Scientist: The target is a DUF2288 domain-containing protein from Halothiobacillus, possibly just one domain of it.

Its sequence is: MNLPMNPENEPRDTVSTSIACEEPLDRWALFFGQTAPIGWAQIEPFFARGQVIHVGSSLDLVEVAVAVAEDDKSRVADWMASGDFVLLPTDIARHWSSDAADLWGVVVTPWVLIQDRSSNDAPVE

The starting design, a 67-residue minibinder, is: SNKMYKKLKKLLRKLVKIAKSDRGKREKYKKTILKVVLVLEAMKSGEVDEKIAKSYYKRFKKWLKSQ

In silico complex, binder last:
């Protein structure tokens, strides 16, 4: 990760640099900075490889990313039990591929975490 | 040992605190937070020296004042 590199080589594309951010605060900042709107066309290759996680709309996506990166097994297990952290089901994938959904994503290698913000956390203000 | 590194880390903590506490400002702080993280990492690797880091710090502080 090198800021002296010219803008064409900006390191934000190298998600593995999140490993170099050892402190929890730095890790939050890295994942927050990399969380972005995303379309199905960008998600589909990862879905085909079984790497997409559906994150429930009530969770804070950045906090989930941090917990996954920190290997917080108990928090992830709780979310799995509540249905808020699951491998993306095919029926939801089909829905996202055909409908305009407000999808937000962040990568925690090898996973792509995706949250649909179309309803609850949509657009206030 | 690195004075600017400590200053940039303090700035990062401030930016993150604002982004966590004020959801209305969260998205507009995103790009600057990422840039501060990247400068910190480049300083750790030796790719950014104190003089360049000071220049970035001044730009980030100026940006923050404009918010």
């Amino acid at each position: 990760m090198n800021l002296p590199m010219n803008p064409e080589n900006e390191p934000r594309d190298t998600v593995s640099t999140s490993i170099a951010c050892e402190e929890p605060l730095d890790r939050w900042a890295l994942f927050f900075g990399q969380t972005a709107p995303i379309g199905w066309a960008q998600i589909e290759p990862f879905f085909a490889r079984g790497q997409v996680i559906h994150v429930g709309s009530s969770l804070d996506l950045v906090e989930v990313a941090v917990a996954v990166a920190e290997d917080d097994k108990s928090r992830v297990a709780d979310w799995m039990a509540s249905g808020d952290f699951v491998l993306l089901p095919t029926d939801i994938a089909r829905h996202w591929s055909s409908d305009a959904a407000d999808l937000w994503g962040v990568v925690v290698t090898p996973w792509v975490l995706i949250q649909d913000r179309s309803s609850n956390d949509a657009p206030v203000e | 040992s690195n004075k600017m590194y400590k200053k940039l880390k303090k700035l990062l903590r401030k930016l993150v605190k604002i982004a966590k506490s004020d959801r209305g400002k969260r998205e507009k702080y995103k790009k600057t937070i990422l840039k501060v993280v990247l400068v910190l990492e480049a300083m750790k690797s030796g790719e950014v020296d104190e003089k360049i880091a000071k220049s970035y710090y001044k730009r980030f502080k100026k940006w923050l004042k404009s918010q």

What is the site like?

Colleague: The binder's first two helices meet a hydrophobic patch formed by the target's Leu25, Trp28, Ala29, Leu30 and Phe32, bordered by acidic residues such as Glu23, Asp26 and Asp60. Every structure and effect here comes from computational prediction, with nothing measured in a lab.

Scientist: What do Arg26→Trp and Leu34→Gly do in the binder's second helix?

Colleague: That design comes out far behind in the prediction. Arg26 lies against the target's Phe32 and forms a salt bridge with Asp60, while Leu34 touches the target's Gly33. The variant cannot be placed reliably. Tryptophan lacks the charge, and glycine removes a side chain and tends to loosen helices, so either could be responsible.

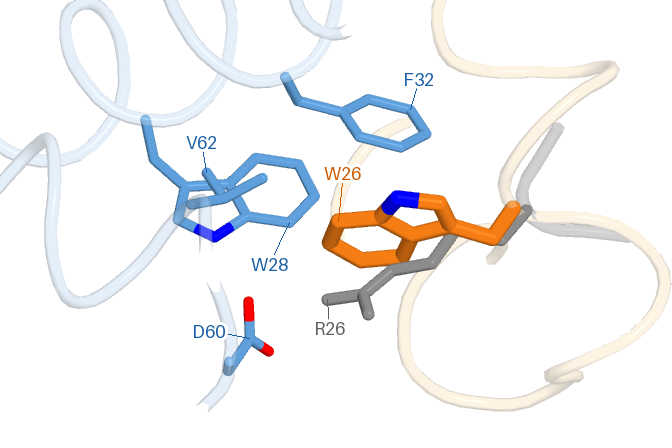
Arg26→Trp on the earlier pose near target Trp28, Phe32 and Asp60, with the old side chain gray, the new orange and target residues blue. Dashes in these pictures mark polar contacts in a single prediction; only those that persist from model to model count as bonds in the text.

Scientist: And Glu27→Asp with Ala42→Leu, in the same helix?

Colleague: The modelled interface deteriorates sharply, leaving no trustworthy arrangement. Glu27 reaches the target's Trp104, which the shorter aspartate might miss. Ala42 has no steady target contact, so a bulkier leucine might act through the binder's own fold.

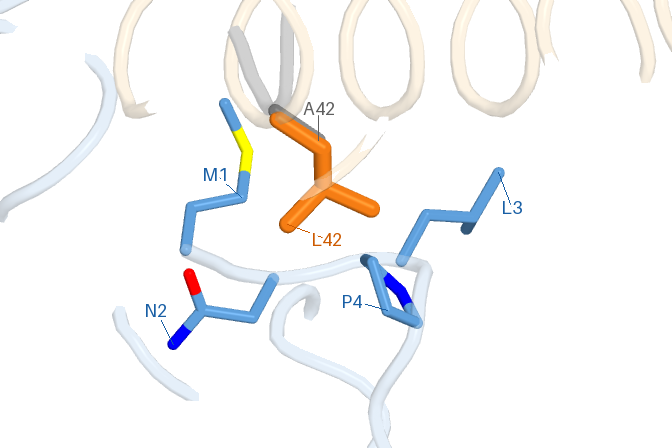
Ala42→Leu on the earlier pose, with target Met1, Asn2, Leu3 and Pro4.

Scientist: How about Arg26→Gln plus Glu47→Arg in a binder loop?

Colleague: Together they are predicted to weaken binding greatly, and the binder's position becomes uncertain. Glutamine is polar but neutral, so it cannot preserve the salt bridge to the target's Asp60. Glu47 has no regular partner on the target, though its charge reversal could still matter.

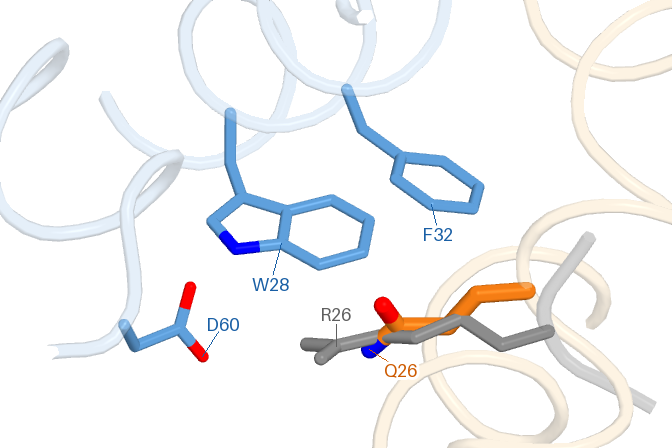
Arg26→Gln on the earlier pose, with target Trp28, Phe32 and Asp60.

Scientist: What about Arg26→Phe with Lys44→Trp?

Colleague: It falls far behind in the prediction, with no dependable placement. A phenyl ring might suit the target's Phe32, but offers Asp60 no charge. Lys44, further along the second helix, makes no lasting target contact, and its share of the effect is unknown.

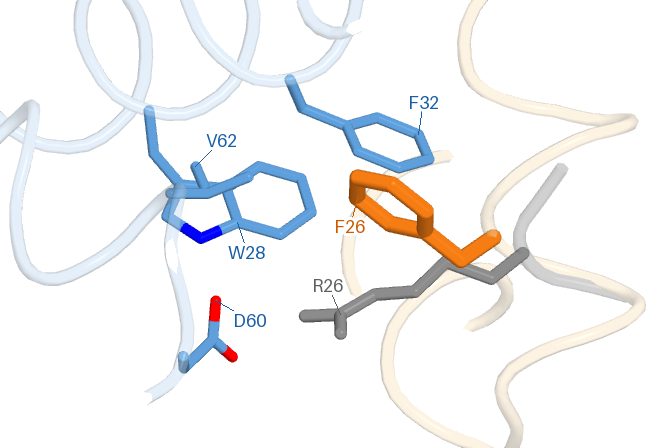
Arg26→Phe on the earlier pose, with target Trp28, Phe32, Asp60 and Val62.

Scientist: Suppose Val16→Met in the first helix accompanies Lys31→Arg in the second?

Colleague: The modelled interface deteriorates severely, and no credible docking emerges. Val16 nestles against the target's Leu25 and Trp28, where a longer methionine may not fit. Lys31 has no steady target contact and its replacement keeps the charge, but it cannot be ruled out.

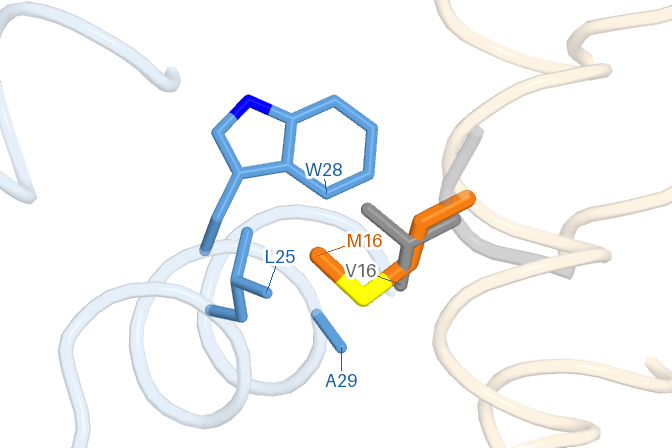
Val16→Met beside target Leu25, Trp28 and Ala29.

Scientist: And Arg23→Lys with Lys31→Thr, both in the second helix?

Colleague: That pair is predicted to weaken binding greatly, leaving the placement unresolved. Neither original residue consistently touches the target, so contacts do not explain it. Threonine is less favorable in helices than lysine, which might contribute.

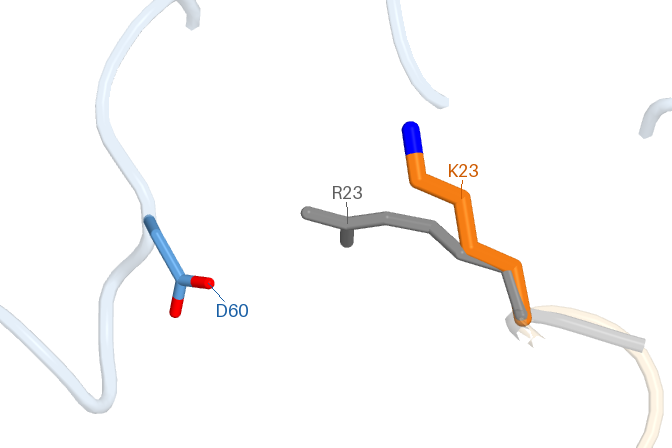
Arg23→Lys on the earlier pose, near target Asp60.

Scientist: What happens with Val16→Ala and Lys20→Arg in the first helix?

Colleague: This design comes out far ahead in the prediction and becomes the incumbent. Ala16 keeps contact with the target's Trp28 but lets go of Leu25. Arg20 lies along Trp28, as lysine did, and adds a salt bridge to the target's Glu63. The binder also shifts: its Lys9 gains Leu25 and loses a salt bridge to Glu23, while its Val37 leaves Ala29.

Scientist: Which replacement is responsible?

Colleague: They cannot be separated. Plausibly, the small alanine lets the helix settle differently against Trp28, while arginine's longer reach finds the acid.

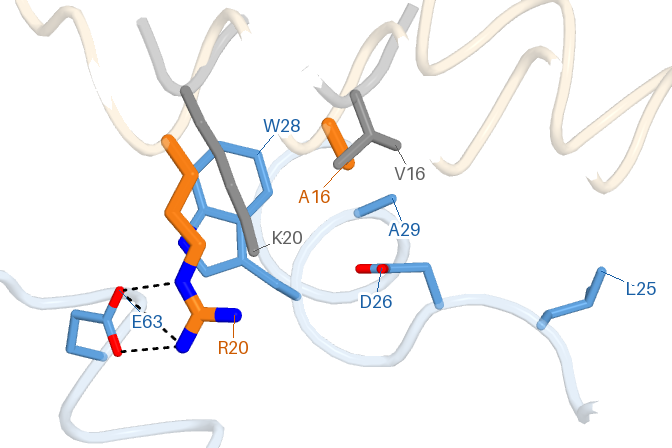
Val16→Ala and Lys20→Arg with target Leu25, Trp28, Ala29 and Glu63.

Scientist: With both carried forward, what does Leu12→Pro do in that helix?

Colleague: The modelled interface deteriorates. Leu12 rests on the target's Ala29, whereas proline makes no steady contact and the binder sits differently. Losing that hydrophobic contact probably matters, and proline, lacking a backbone amide hydrogen, may also distort the helix.

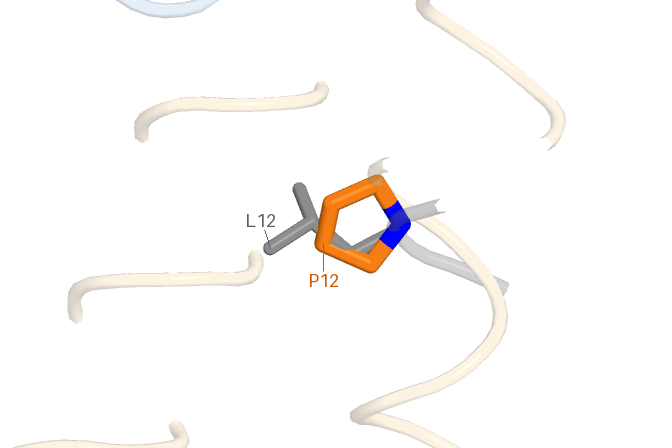
Leu12→Pro with the old binder laid onto the new pose and no target residue close enough to draw.

Scientist: And Arg20→Lys with Arg26→Met?

Colleague: Against the incumbent, it comes out far behind in the prediction, without a reliable fit. The arginines pair with the target's Glu63 and Asp60, respectively. Lysine at position 20 made no such bridge in the starting design, and methionine is uncharged, so both links may be lost.

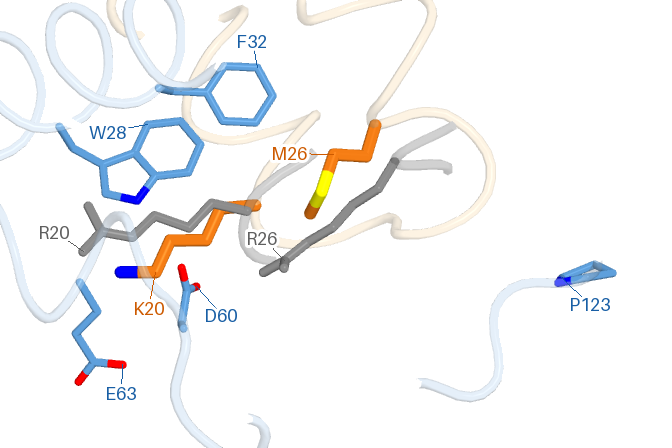
Arg20→Lys and Arg26→Met with target Trp28, Phe32, Asp60 and Glu63.

Scientist: What about Arg26→Tyr alone?

Colleague: It is predicted to weaken binding greatly, and the binder has no well-defined position. This isolates position 26. Arginine apparently serves two purposes, with its chain against the target's Phe32 and its charged tip at Asp60. Tyrosine cannot supply that charge, and neither can the other replacements tried here.

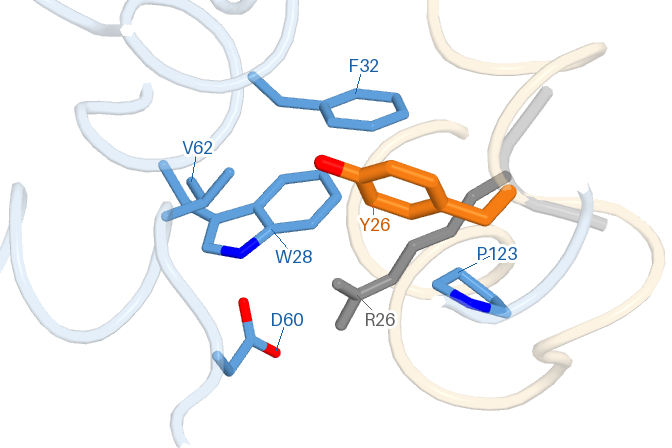
Arg26→Tyr on the earlier pose, with target Trp28, Phe32 and Asp60.

Scientist: How does Lys30→Ser fare, one turn further along?

Colleague: The modelled interface deteriorates drastically. Lys30 stretches across the target's Phe32 and Gly33 and hydrogen-bonds to the backbone of Thr35. With serine, no convincing complex forms in the prediction. It can donate a hydrogen bond, but is probably too short to reach that backbone or cover the ring.

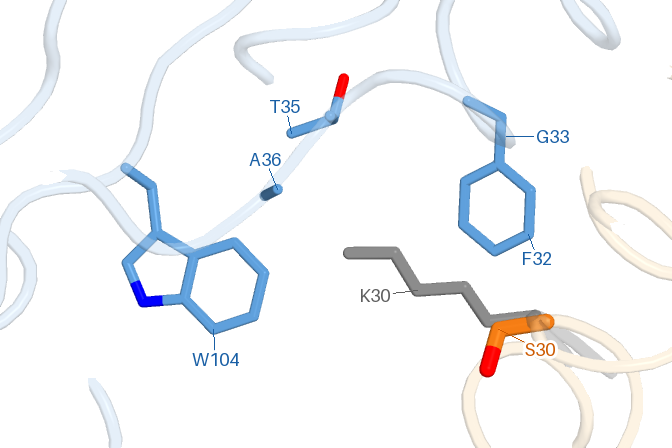
Lys30→Ser with target Phe32, Gly33, Thr35 and Trp104.

Scientist: And Val37→Ile, in the same helix?

Colleague: It comes out ahead in the prediction, giving a new incumbent. Both side chains touch the target's Leu30, and isoleucine's extra carbon may fill that hydrophobic spot better. Nearby, the binder's Lys30 gains a hydrogen bond to the backbone of Phe32, while its Ile33 loses contact with Ala29.

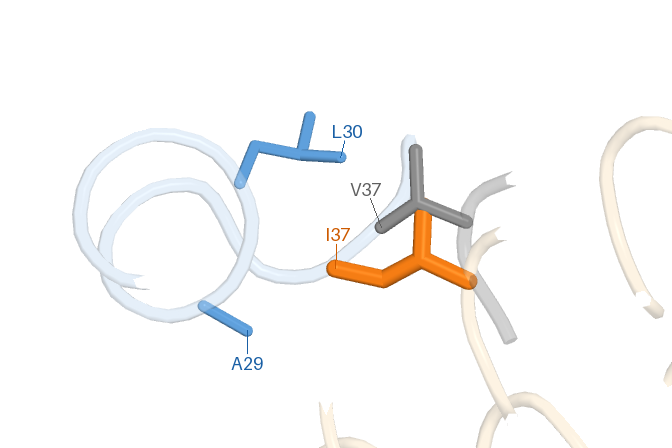
Val37→Ile beside target Ala29 and Leu30.

Scientist: What does Arg23→Lys do now, with Val48→Met in a loop?

Colleague: The prediction is essentially level, so the incumbent stays. Arg23 only grazes the target's Asp60 and Val124, whereas lysine forms a salt bridge with Asp60. Position 48 has no steady target contact either way. A new bridge need not bring a gain, perhaps because the binder's Arg26 already engages that acid.

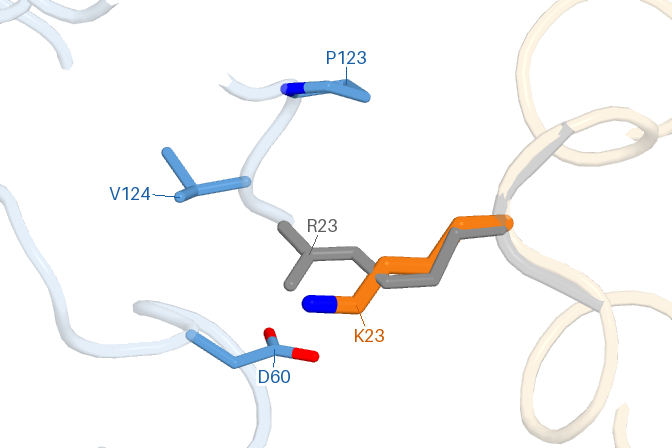
Arg23→Lys with target Asp60, Pro123 and Val124.

Scientist: What about Lys6→Arg in the first helix and Leu34→Gln in the second?

Colleague: The modelled interface improves, and this design becomes the incumbent. Lys6 had no regular partner, but arginine forms a salt bridge with the target's Glu22. Leu34 only brushed the target's Gly33, while glutamine sits against it and hydrogen-bonds to its backbone, which glycine leaves accessible. The binder's Lys30 loses its bond to the Phe32 backbone. Either replacement, or both, could supply the gain.

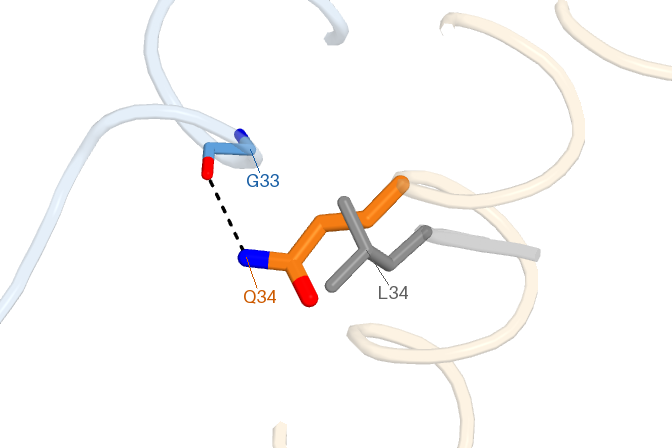
Leu34→Gln beside target Gly33.

Scientist: And Arg26→Phe with Ile33→Asn?

Colleague: They are predicted to weaken binding greatly, with no dependable docking. In the incumbent, both original residues touch the target's Phe32, and Arg26 also contacts Glu125 and pairs with Asp60. Phenylalanine removes the charge, while asparagine puts a polar group by the ring. Both are plausible costs.

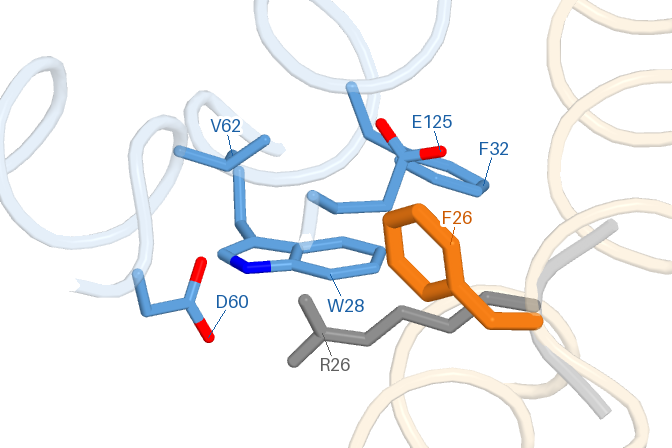
Arg26→Phe on the earlier pose, with target Phe32, Asp60 and Glu125.

Scientist: How about Ile33→Ser with Lys44→Leu?

Colleague: This design lands far behind in the prediction, its placement uncertain. Small, polar serine probably covers the target's Phe32 poorly compared with isoleucine, as asparagine might. Lys44 has no steady target contact, but its replacement prevents attributing everything to position 33.

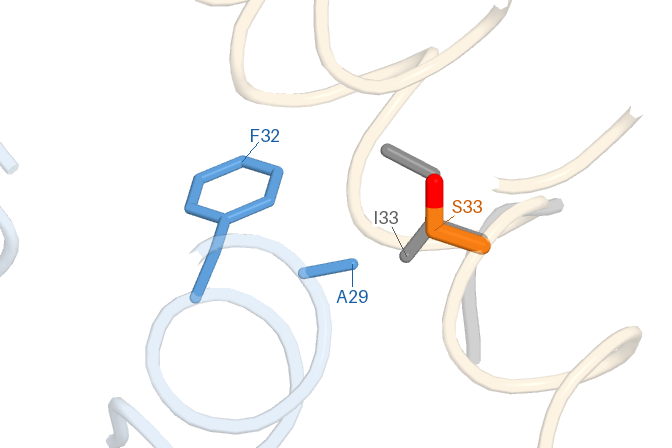
Ile33→Ser on the earlier pose, with target Ala29 and Phe32.

Scientist: And Lys9→Thr with Leu12→Ser, in the first helix?

Colleague: The modelled interface deteriorates sharply. Lys9 hydrogen-bonds to the backbone of the target's Glu23 and lies against Leu25, but threonine only skims that stretch. Serine, like proline, loses the Ala29 contact. The binder's Arg13 and Arg23 gain hydrogen bonds to the backbones of Pro24 and Val124, respectively, which apparently cannot compensate.

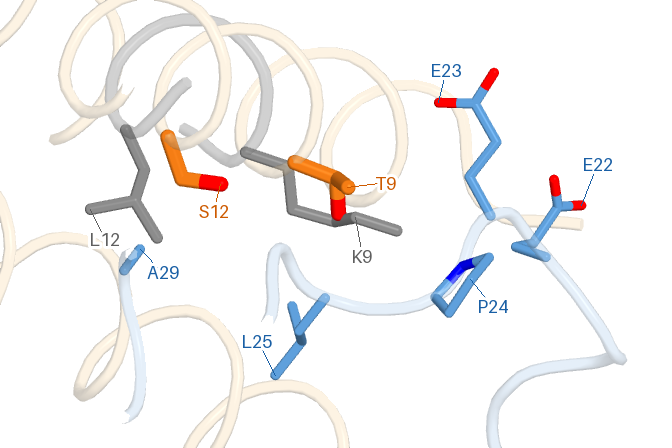
Lys9→Thr and Leu12→Ser with target Glu23, Pro24, Leu25 and Ala29.

Scientist: Which design is best overall?

Colleague: The one carrying Lys6→Arg, Val16→Ala, Lys20→Arg, Leu34→Gln and Val37→Ile. It comes out far ahead of the start in the prediction, with a confidently modelled interface.

Its sequence is: SNKMYRKLKKLLRKLAKIARSDRGKREKYKKTIQKVILVLEAMKSGEVDEKIAKSYYKRFKKWLKSQ

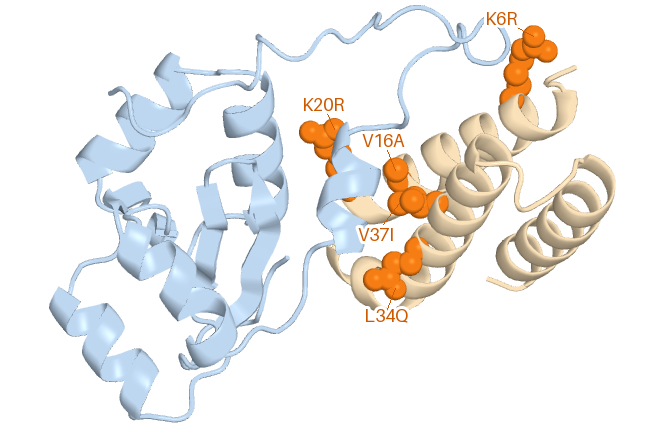
The whole final complex, with the target pale blue, the binder pale orange and side chains differing from the start as orange spheres.

Scientist: So what does this target want from a binder?

Colleague: The predictions favor a hydrophobic center edged with long, positively charged side chains. On the binder, Leu12 covers the target's Ala29, Ile33 meets Phe32, and Ile37 suits Leu30 better than valine does. Single replacements support keeping Arg26, for Phe32 and Asp60, and Lys30, for Phe32 and the Thr35 backbone.

With evidence only from pairs, they also favor a small Ala16 beside Trp28, Arg20 reaching Glu63, Arg6 reaching Glu22, Gln34 bonding to the Gly33 backbone, and Lys9 spanning Leu25 and the Glu23 backbone.

They argue against uncharged residues at binder position 26, a short side chain at 30 and proline at 12, and more tentatively against bulk at 16 or small polar residues at 9, 12 and 33.